Designing an antibody Fv against a bacterial helix-turn-helix protein

The target is a bacterial helix-turn-helix domain protein, and the sequence used may be just one domain of it.

Target sequence: MIQLDIVFGAPVRYIQSMAEEIKRLFTVNEACTYLSISRMSLYRMMERKEIAPVKIGNRTLFDKRDLDEFIEKAKK

The site spans helical residues from Val28 to Thr33 and from Arg39 to Arg44, the loop of Ser36, Ile37 and Ser38 between them, Thr27, and a strand-and-loop region from Lys55 to Leu61. The binder is an antibody Fv, made of heavy and light variable domains.

Starting design: VH: QVQLVESGAEVKKPGSSVKVSCKASGGTFSSYYISWVRQAPGRGLEWMGRFDAQDDETNYAQNFPGRVTITADKSTSTVYMELRSLTSDDTAVYYCARDERPGVIDVWGQGTMVTVSS VL: AIRMTQSPSTLSASVGDRVTITCRASQTINRDLAWYQQKPGKAPKLLIYDASKLQSGVPSRFSGSGSGTEFTLTISSLQPDDFATYYCQQEDSSGLFTFGQGTRLEIK

Predicted complex (target, then binder):
Amino acid sequence: MIQLDIVFGAPVRYIQSMAEEIKRLFTVNEACTYLSISRMSLYRMMERKEIAPVKIGNRTLFDKRDLDEFIEKAKK
Amino acid sequence: QVQLVESGAEVKKPGSSVKVSCKASGGTFSSYYISWVRQAPGRGLEWMGRFDAQDDETNYAQNFPGRVTITADKSTSTVYMELRSLTSDDTAVYYCARDERPGVIDVWGQGTMVTVSS
Amino acid sequence: AIRMTQSPSTLSASVGDRVTITCRASQTINRDLAWYQQKPGKAPKLLIYDASKLQSGVPSRFSGSGSGTEFTLTISSLQPDDFATYYCQQEDSSGLFTFGQGTRLEIK
Repeated sequence: MIQLDIVFGAPVRYIQSMAEEIKRLFTVNEACTYLSISRMSLYRMMERKEIAPVKIGNRTLFDKRDLDEFIEKAKK
Repeated sequence: QVQLVESGAEVKKPGSSVKVSCKASGGTFSSYYISWVRQAPGRGLEWMGRFDAQDDETNYAQNFPGRVTITADKSTSTVYMELRSLTSDDTAVYYCARDERPGVIDVWGQGTMVTVSS
Repeated sequence: AIRMTQSPSTLSASVGDRVTITCRASQTINRDLAWYQQKPGKAPKLLIYDASKLQSGVPSRFSGSGSGTEFTLTISSLQPDDFATYYCQQEDSSGLFTFGQGTRLEIK
């Protein structure tokens, strides 16, 4: 009998890690929907350095972790 | 530097469709947001929708349900607006317009007069 | 959809006057408000964005103020070039634009 308890714990954690990375980058429109704010407000936040964009080519994207951190700060 | 040039004026009959083009020059088209805004004679500005060339997305005004289609050809830097089921209430100048800073329109085309009459 | 209501609809004024135009939103739009000027036969021209920021090349006699639901455009000393129609505009969180109905500024 192969001992699988520890190995399955690791695979379960690996699967959860993969799921958390399925969608990391949000478009401007997706970020606005997620935060319930306008594009104007989102760009104002970037100018004030309250959130940093991820630039890939001409695309302006947002890391979900950074959006979530902004939300956590706004709860105060 | 950024210029938007629209197609020529059109005369249409009720019940038909019109397709207006907007060719962009200058800048980088793949980073543009192009809106369509119309203005009936003596009337105010009415937003119709927007194309997002960065993400290939569209948004439409709620007051044209099912009548407006906005498309683009990135190889020619051209955005199109098609308005279907025309009535005389659709007689207007149709502007294409770019927002460089999102939500703020800073460049306008010259306008395309569309006249709908029997 | 957010409604934008301008007042007055028409305003008569003389060169040198101080002029104020009001725009009211049906719900809060924070500072997500722009002002445009349009002369007959021409496309609109951007004046003010973010409620109070002056667009490059716009004379300093133009100013904007307000937040939330009430906004004003002020021309501190009216010039002949300022007789035009003025529009406010906002974008909501769904990406929808709405213009006010316009304010026509006429020579008295």

Numbering is sequential along each chain. Binder residues are marked heavy or light, and all others belong to the target. Each round tests a swap on the baseline, the best design so far. All structures and effects come from computation, and none is measured by experiment.

1. What happens with light Asp32Glu in CDR-L1? Prediction: binding is weaker. The aspartate hydrogen-bonds to Ser38 and Ser41, rests against Met40 and forms a salt bridge with Arg44. With glutamate, the complex has no reliable modelled arrangement. Since the charge is unchanged, the extra methylene is the likely problem, perhaps carrying the carboxylate past its partners.

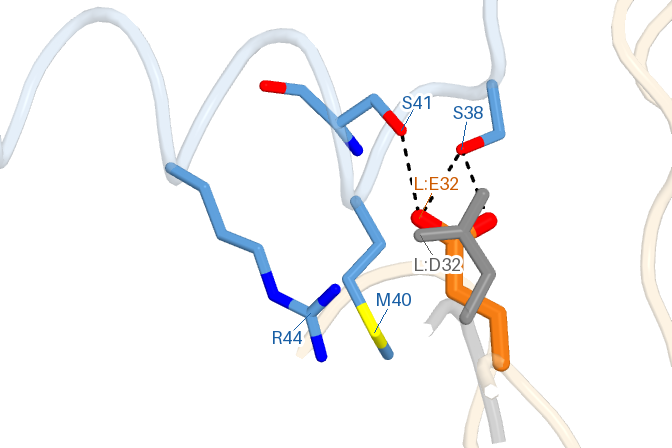
Light Asp32Glu beside Ser38, Met40, Ser41 and Arg44, with the old side chain gray, the new one orange and target residues blue. The close-ups each come from a single predicted structure, whose polar contacts are dashed; the description keeps to bonds found in a majority of the models.

2. How does light Phe97Pro, in CDR-L3, affect the design? Prediction: the effect is strongly negative. The phenylalanine only grazes Arg39, yet the proline variant cannot be placed on the target with confidence. So small a contact hardly explains the result. Proline removes an aromatic ring and restricts the backbone, which may disturb the loop or the packing between the heavy and light domains.

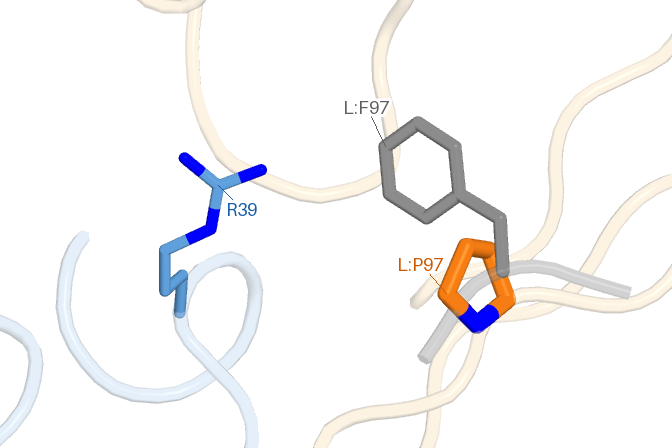
Light Phe97Pro near Arg39, with the variant laid onto the earlier design's pose.

3. What does heavy Asp55Glu do in CDR-H2? Prediction: the swap is harmless, leaving the design about level with the baseline. Both acids lie against Thr27 and form a salt bridge with Arg59. Elsewhere, heavy Gln54 stops packing against Arg59 and light Asp50 against Arg44, at no evident cost. This position seems to have room for either length of acid. The baseline keeps aspartate.

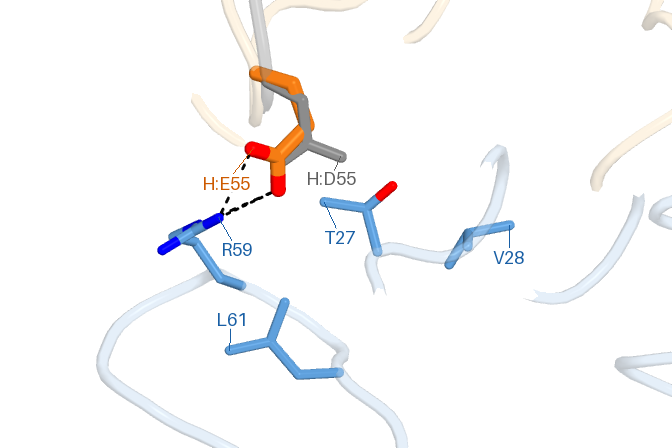
Heavy Asp55Glu with Thr27, Val28, Arg59 and Leu61.

4. What follows from light Glu91Ala in CDR-L3? Prediction: it greatly diminishes binding. The glutamate lies along Arg39 and pairs with its positive charge. A methyl group offers neither that reach nor that charge, and the variant has no dependable pose. The salt bridge and its accompanying packing probably help anchor the complex.

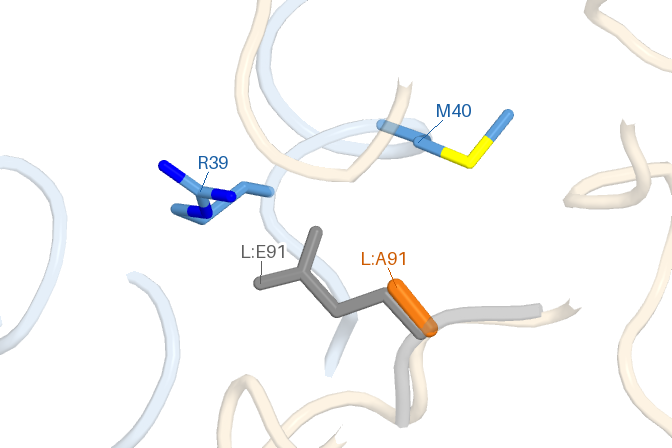
Light Glu91Ala near Arg39 and Met40, with the variant overlaid on the earlier pose.

5. How does light Asp32Met compare with the baseline? Prediction: it is inferior by the score. Methionine could in principle pack beside Met40, but it cannot reproduce the aspartate's hydrogen bonds to Ser38 and Ser41 or its salt bridge with Arg44. No convincing complex emerges. Together with round 1, this suggests that the position suits a short polar side chain.

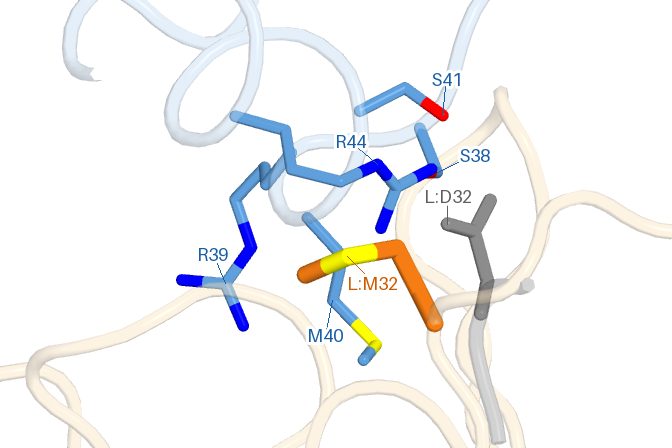
Light Asp32Met, superimposed on the earlier pose, with Ser38, Arg39, Met40, Ser41 and Arg44.

6. What is the effect of light Glu91Asp? Prediction: it is harmful. Aspartate retains the negative charge that pairs with Arg39 but is one carbon shorter, and the variant's placement is uncertain. The loss is smaller than with alanine, which fits the idea that charge helps here and that glutamate's length is needed to deliver it.

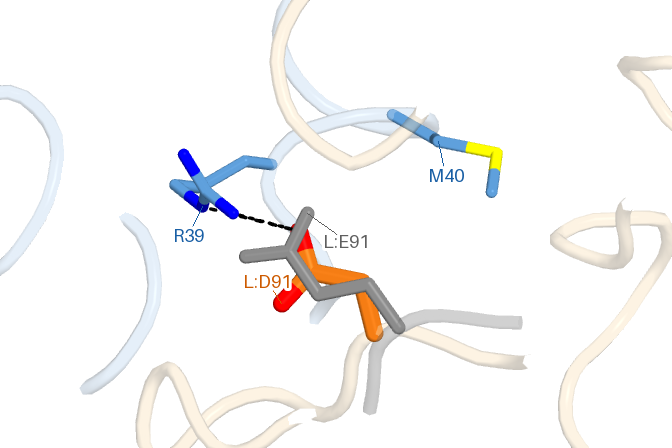
Light Glu91Asp beside Arg39 and Met40.

7. How does heavy Tyr33Glu fare in CDR-H1? Prediction: binding weakens. The tyrosine packs against Arg39, and an aromatic ring makes a good broad surface for an arginine side chain. Glutamate might offer a salt bridge instead, but no trustworthy pose is found. The ring may matter more than another acid would, since heavy Asp99 and light Glu91 already pair with Arg39.

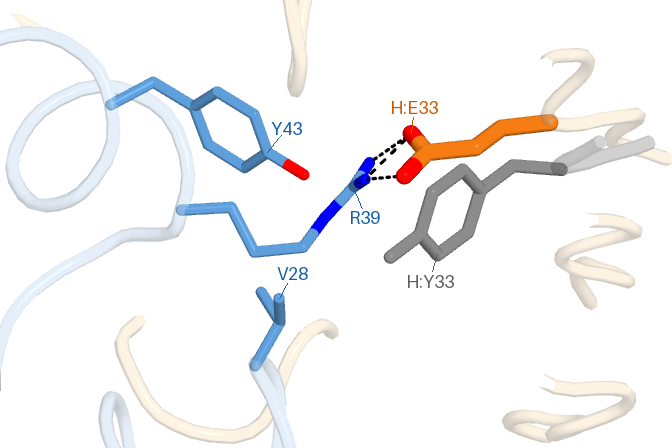
Heavy Tyr33Glu with Val28, Arg39 and Tyr43.

8. What comes of heavy Asp55Leu? Prediction: binding is much weaker. Leucine branches much as aspartate does but is nonpolar, so it cannot keep the salt bridge with Arg59. The model no longer settles on a clear binding arrangement. Given that glutamate is tolerated, the lost carboxylate is the likely cause, and hydrophobic bulk near Thr27 appears to be no substitute.

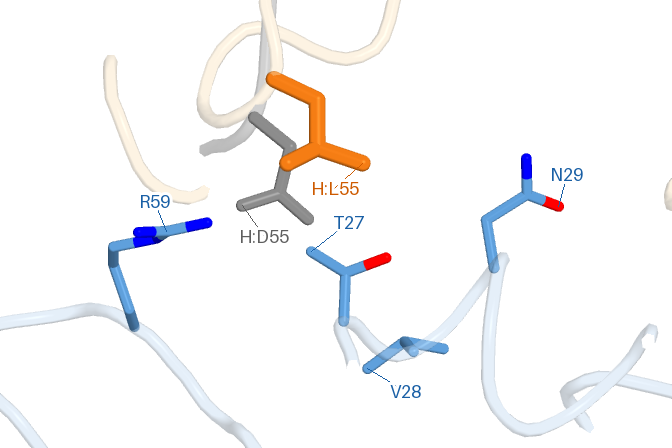
Heavy Asp55Leu near Thr27, Val28, Asn29 and Arg59, with the variant placed on the earlier pose.

9. What does light Ser93Asp, in CDR-L3, do to binding? Prediction: the swap is very harmful. The small serine sits against Ser36 and Ile37 in the target's loop, and the aspartate variant gives no reliable pose. Neither of those neighbours has a positive charge, so a larger, charged group may crowd the loop or shed water without compensation.

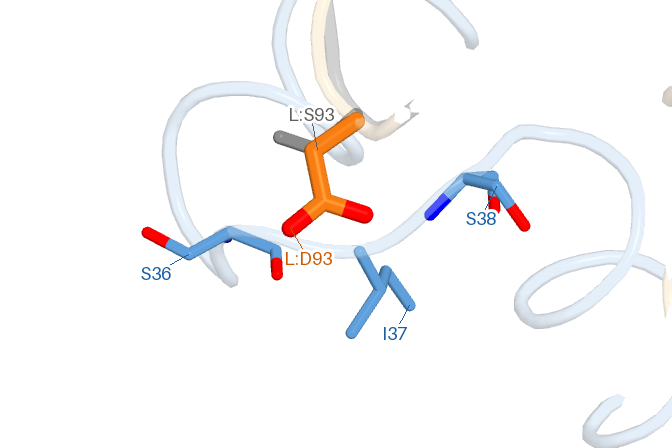
Light Ser93Asp by Ser36, Ile37 and Ser38, with the variant overlaid on the earlier pose.

10. What happens with heavy Asp52Gln in CDR-H2? Prediction: it boosts binding. Neither residue touches the target steadily, but the surrounding contacts shift. Heavy Gln54 now packs against Asn58 and hydrogen-bonds to its backbone, and heavy Glu57 gains a hydrogen bond to Thr27. Meanwhile, heavy Arg50 loses its packing with Arg39, light Asp50 its packing with Arg44, and heavy Arg101 its salt bridge with Glu47. The benefit seems indirect: removing a charge from an acidic loop may let it settle differently. Heavy Gln52 joins the baseline.

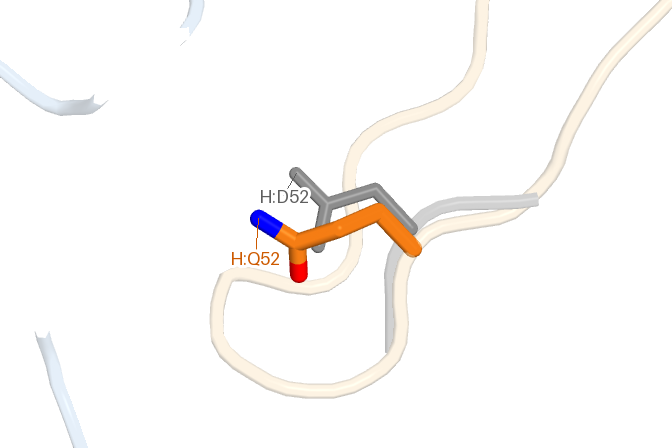
Heavy Asp52Gln, with no target residue close enough to be drawn.

11. How does heavy Asp55Gln perform on this baseline? Prediction: the effect is negative. Glutamine still touches Thr27, but the salt bridge with Arg59 gives way to a hydrogen bond with the backbone of Thr60. Hydrogen bonds from heavy Ser30 to Asn58 and from light Asp32 to Ser41 also disappear. The series suggests that this position wants an acid, with a neutral amide a partial substitute and leucine a poor one.

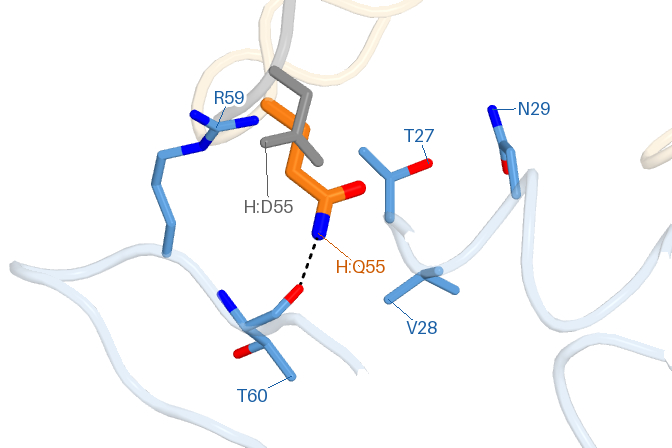
Heavy Asp55Gln among Thr27, Val28, Asn29, Arg59 and Thr60.

12. What is the result of light Asp50Phe in CDR-L2? Prediction: binding is essentially unchanged. The aspartate's salt bridge with Arg44 is replaced by packing of the ring against Met40 and Arg44. Light Asp32 also loses its salt bridge with Arg44, and heavy Ser30 its hydrogen bond to Asn58. Contact with the methionine and the arginine's long side chain apparently offsets these losses. Aspartate stays in the baseline.

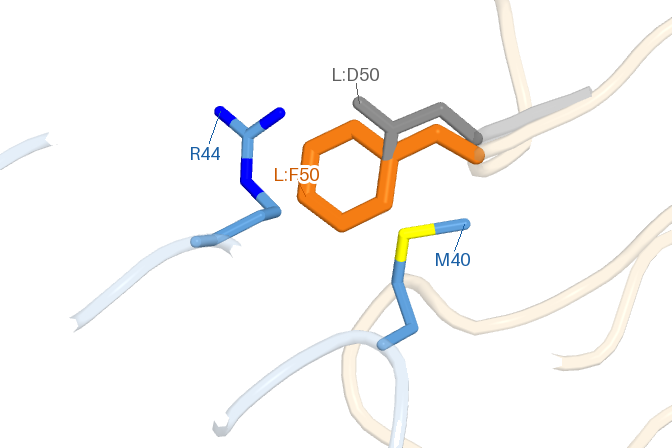
Light Asp50Phe next to Met40 and Arg44.

13. And what about light Asp50Ser? Prediction: it is far inferior by the score. Serine gives up the salt bridge with Arg44 and only brushes Met40. An unfavourable approach between light Arg31 and Arg44 goes away, but that does not rescue the design. The position apparently needs to engage Arg44, through either charge or a broad surface, and serine supplies neither.

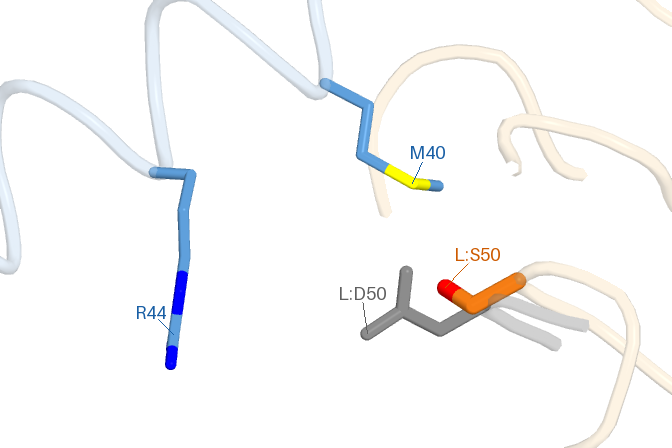
Light Asp50Ser next to Met40 and Arg44.

14. What does the charge reversal heavy Arg50Glu do in CDR-H2? Prediction: it diminishes binding. Locally the swap looks attractive, since a like-charge approach to Arg39 becomes a salt bridge. Heavy Gln52 also gains a hydrogen bond to Asn29, heavy Arg101 packs against Tyr43, and heavy Val104 against Met40. However, the contacts gained in round 10, from heavy Gln54 to Asn58 and heavy Glu57 to Thr27, vanish. The contacts alone do not explain the net loss, though another acid may be surplus around Arg39.

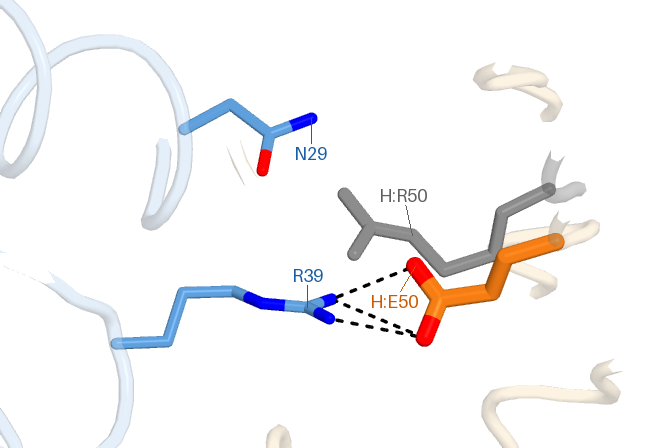
Heavy Arg50Glu with Asn29 and Arg39.

15. How does heavy Gly103Pro, in CDR-H3, change things? Prediction: binding is stronger. Glycine scarcely reaches Arg39, whereas the proline ring nestles against Arg39, Met40 and Tyr43. Light Asp50 also gains packing with Met40. In exchange, heavy Pro102 loses its packing with Arg39, heavy Gln54 loses its Asn58 contacts, and heavy Arg101 comes near the like-charged Lys55. Proline probably helps by filling space against the helix and stiffening the loop. It is carried forward.

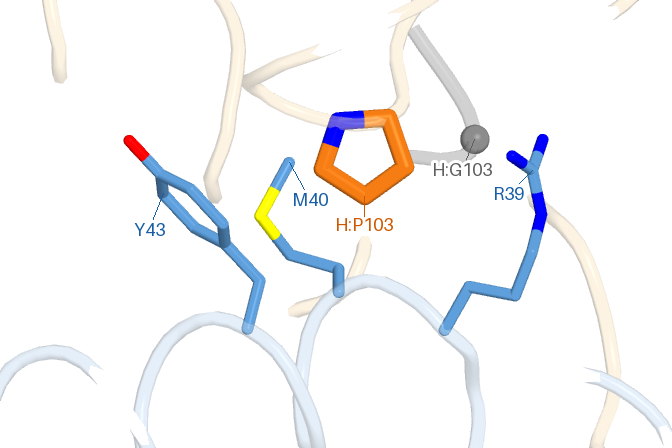
Heavy Gly103Pro with Arg39, Met40 and Tyr43, the old binder laid onto the new pose.

16. What is the effect of heavy Arg50Thr? Prediction: the effect is positive. Threonine makes no lasting target contact, but the positive charge beside Arg39 is gone. Heavy Tyr33 now packs against Asn29 and hydrogen-bonds to it, while heavy Ser30 loses its hydrogen bond to Asn58. Glutamate also removes the repulsion yet fares worse, albeit on an earlier baseline, so relief of repulsion is unlikely to be the whole explanation. A small, neutral residue may leave the tyrosine room to settle. Heavy Thr50 enters the baseline.

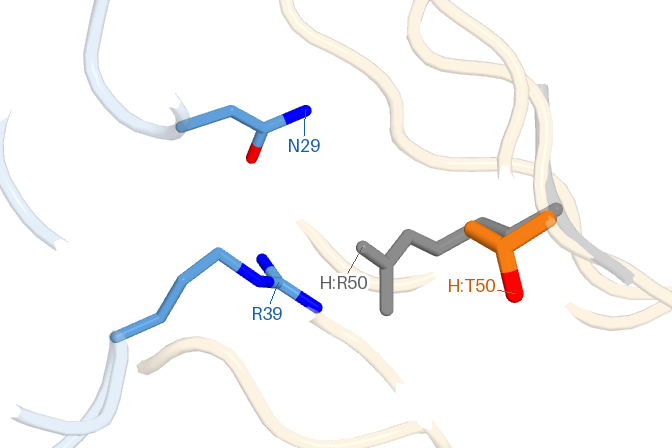
Heavy Arg50Thr with Asn29 and Arg39.

17. How does light Asp32Asn fare? Prediction: it makes no appreciable difference. In this baseline, the aspartate hydrogen-bonds to Ser38 and forms a salt bridge with Arg44. Asparagine instead packs against Ser38 and Met40. Since this similarly sized amide is tolerated, while the longer glutamate and methionine are harmful in the starting design, size seems to count for more than charge. The baseline retains aspartate.

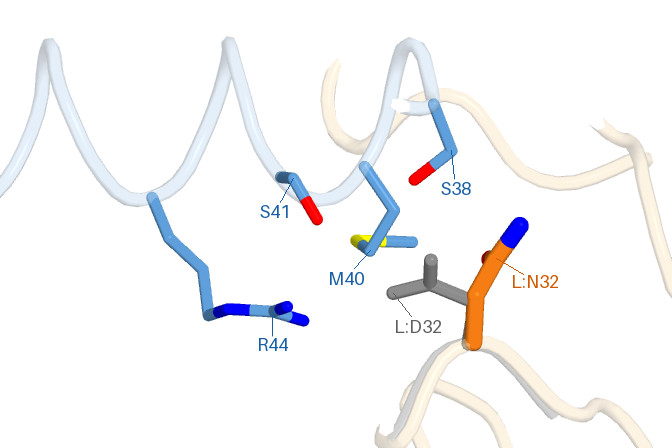
Light Asp32Asn beside Ser38, Met40, Ser41 and Arg44.

The best design overall is the one from round 16, carrying heavy Arg50Thr/Asp52Gln/Gly103Pro with an unchanged light chain. Its predicted binding is far stronger than that of the starting design, and its interface is modelled with confidence.

Final design: VH: QVQLVESGAEVKKPGSSVKVSCKASGGTFSSYYISWVRQAPGRGLEWMGTFQAQDDETNYAQNFPGRVTITADKSTSTVYMELRSLTSDDTAVYYCARDERPPVIDVWGQGTMVTVSS VL: AIRMTQSPSTLSASVGDRVTITCRASQTINRDLAWYQQKPGKAPKLLIYDASKLQSGVPSRFSGSGSGTEFTLTISSLQPDDFATYYCQQEDSSGLFTFGQGTRLEIK

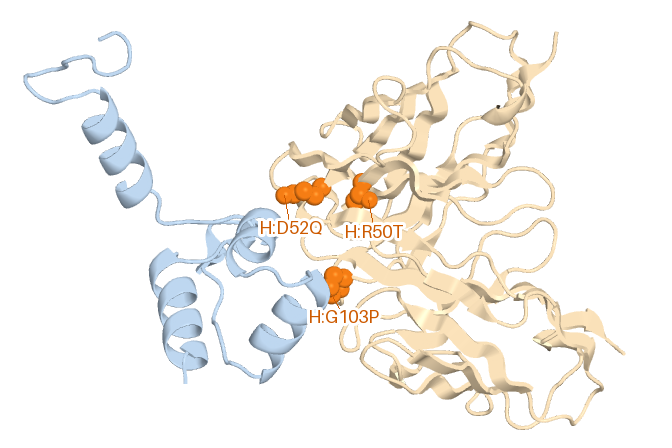
The whole final complex, with the target pale blue, the binder pale orange and the side chains that differ from the start shown as orange spheres.

The predictions favor a binder built around Arg39, with light Glu91 and heavy Asp99 supplying negative charge and heavy Tyr33 an aromatic ring that also reaches Asn29. Heavy Pro103 adds compact packing against Arg39, Met40 and Tyr43. Toward Arg59, they favor an acid of either length at heavy 55, flanked by heavy Gln54 at Thr60 and heavy Glu57 at Thr27 and Asn29. Near Met40 and Arg44, light 50 can be aspartate or phenylalanine, and light 32 is best short and polar. Neutral residues that make no steady target contact, threonine and glutamine, are preferred at heavy 50 and 52.

The same predictions argue against shortening light Glu91, lengthening light Asp32, removing the charge at heavy 55, and placing serine at light 50 or proline at light 97. Although the site is rich in arginine, added acids at heavy 33, heavy 50 and light 93 are all predicted to be harmful, so negative charge is favored only where its position and reach suit the target.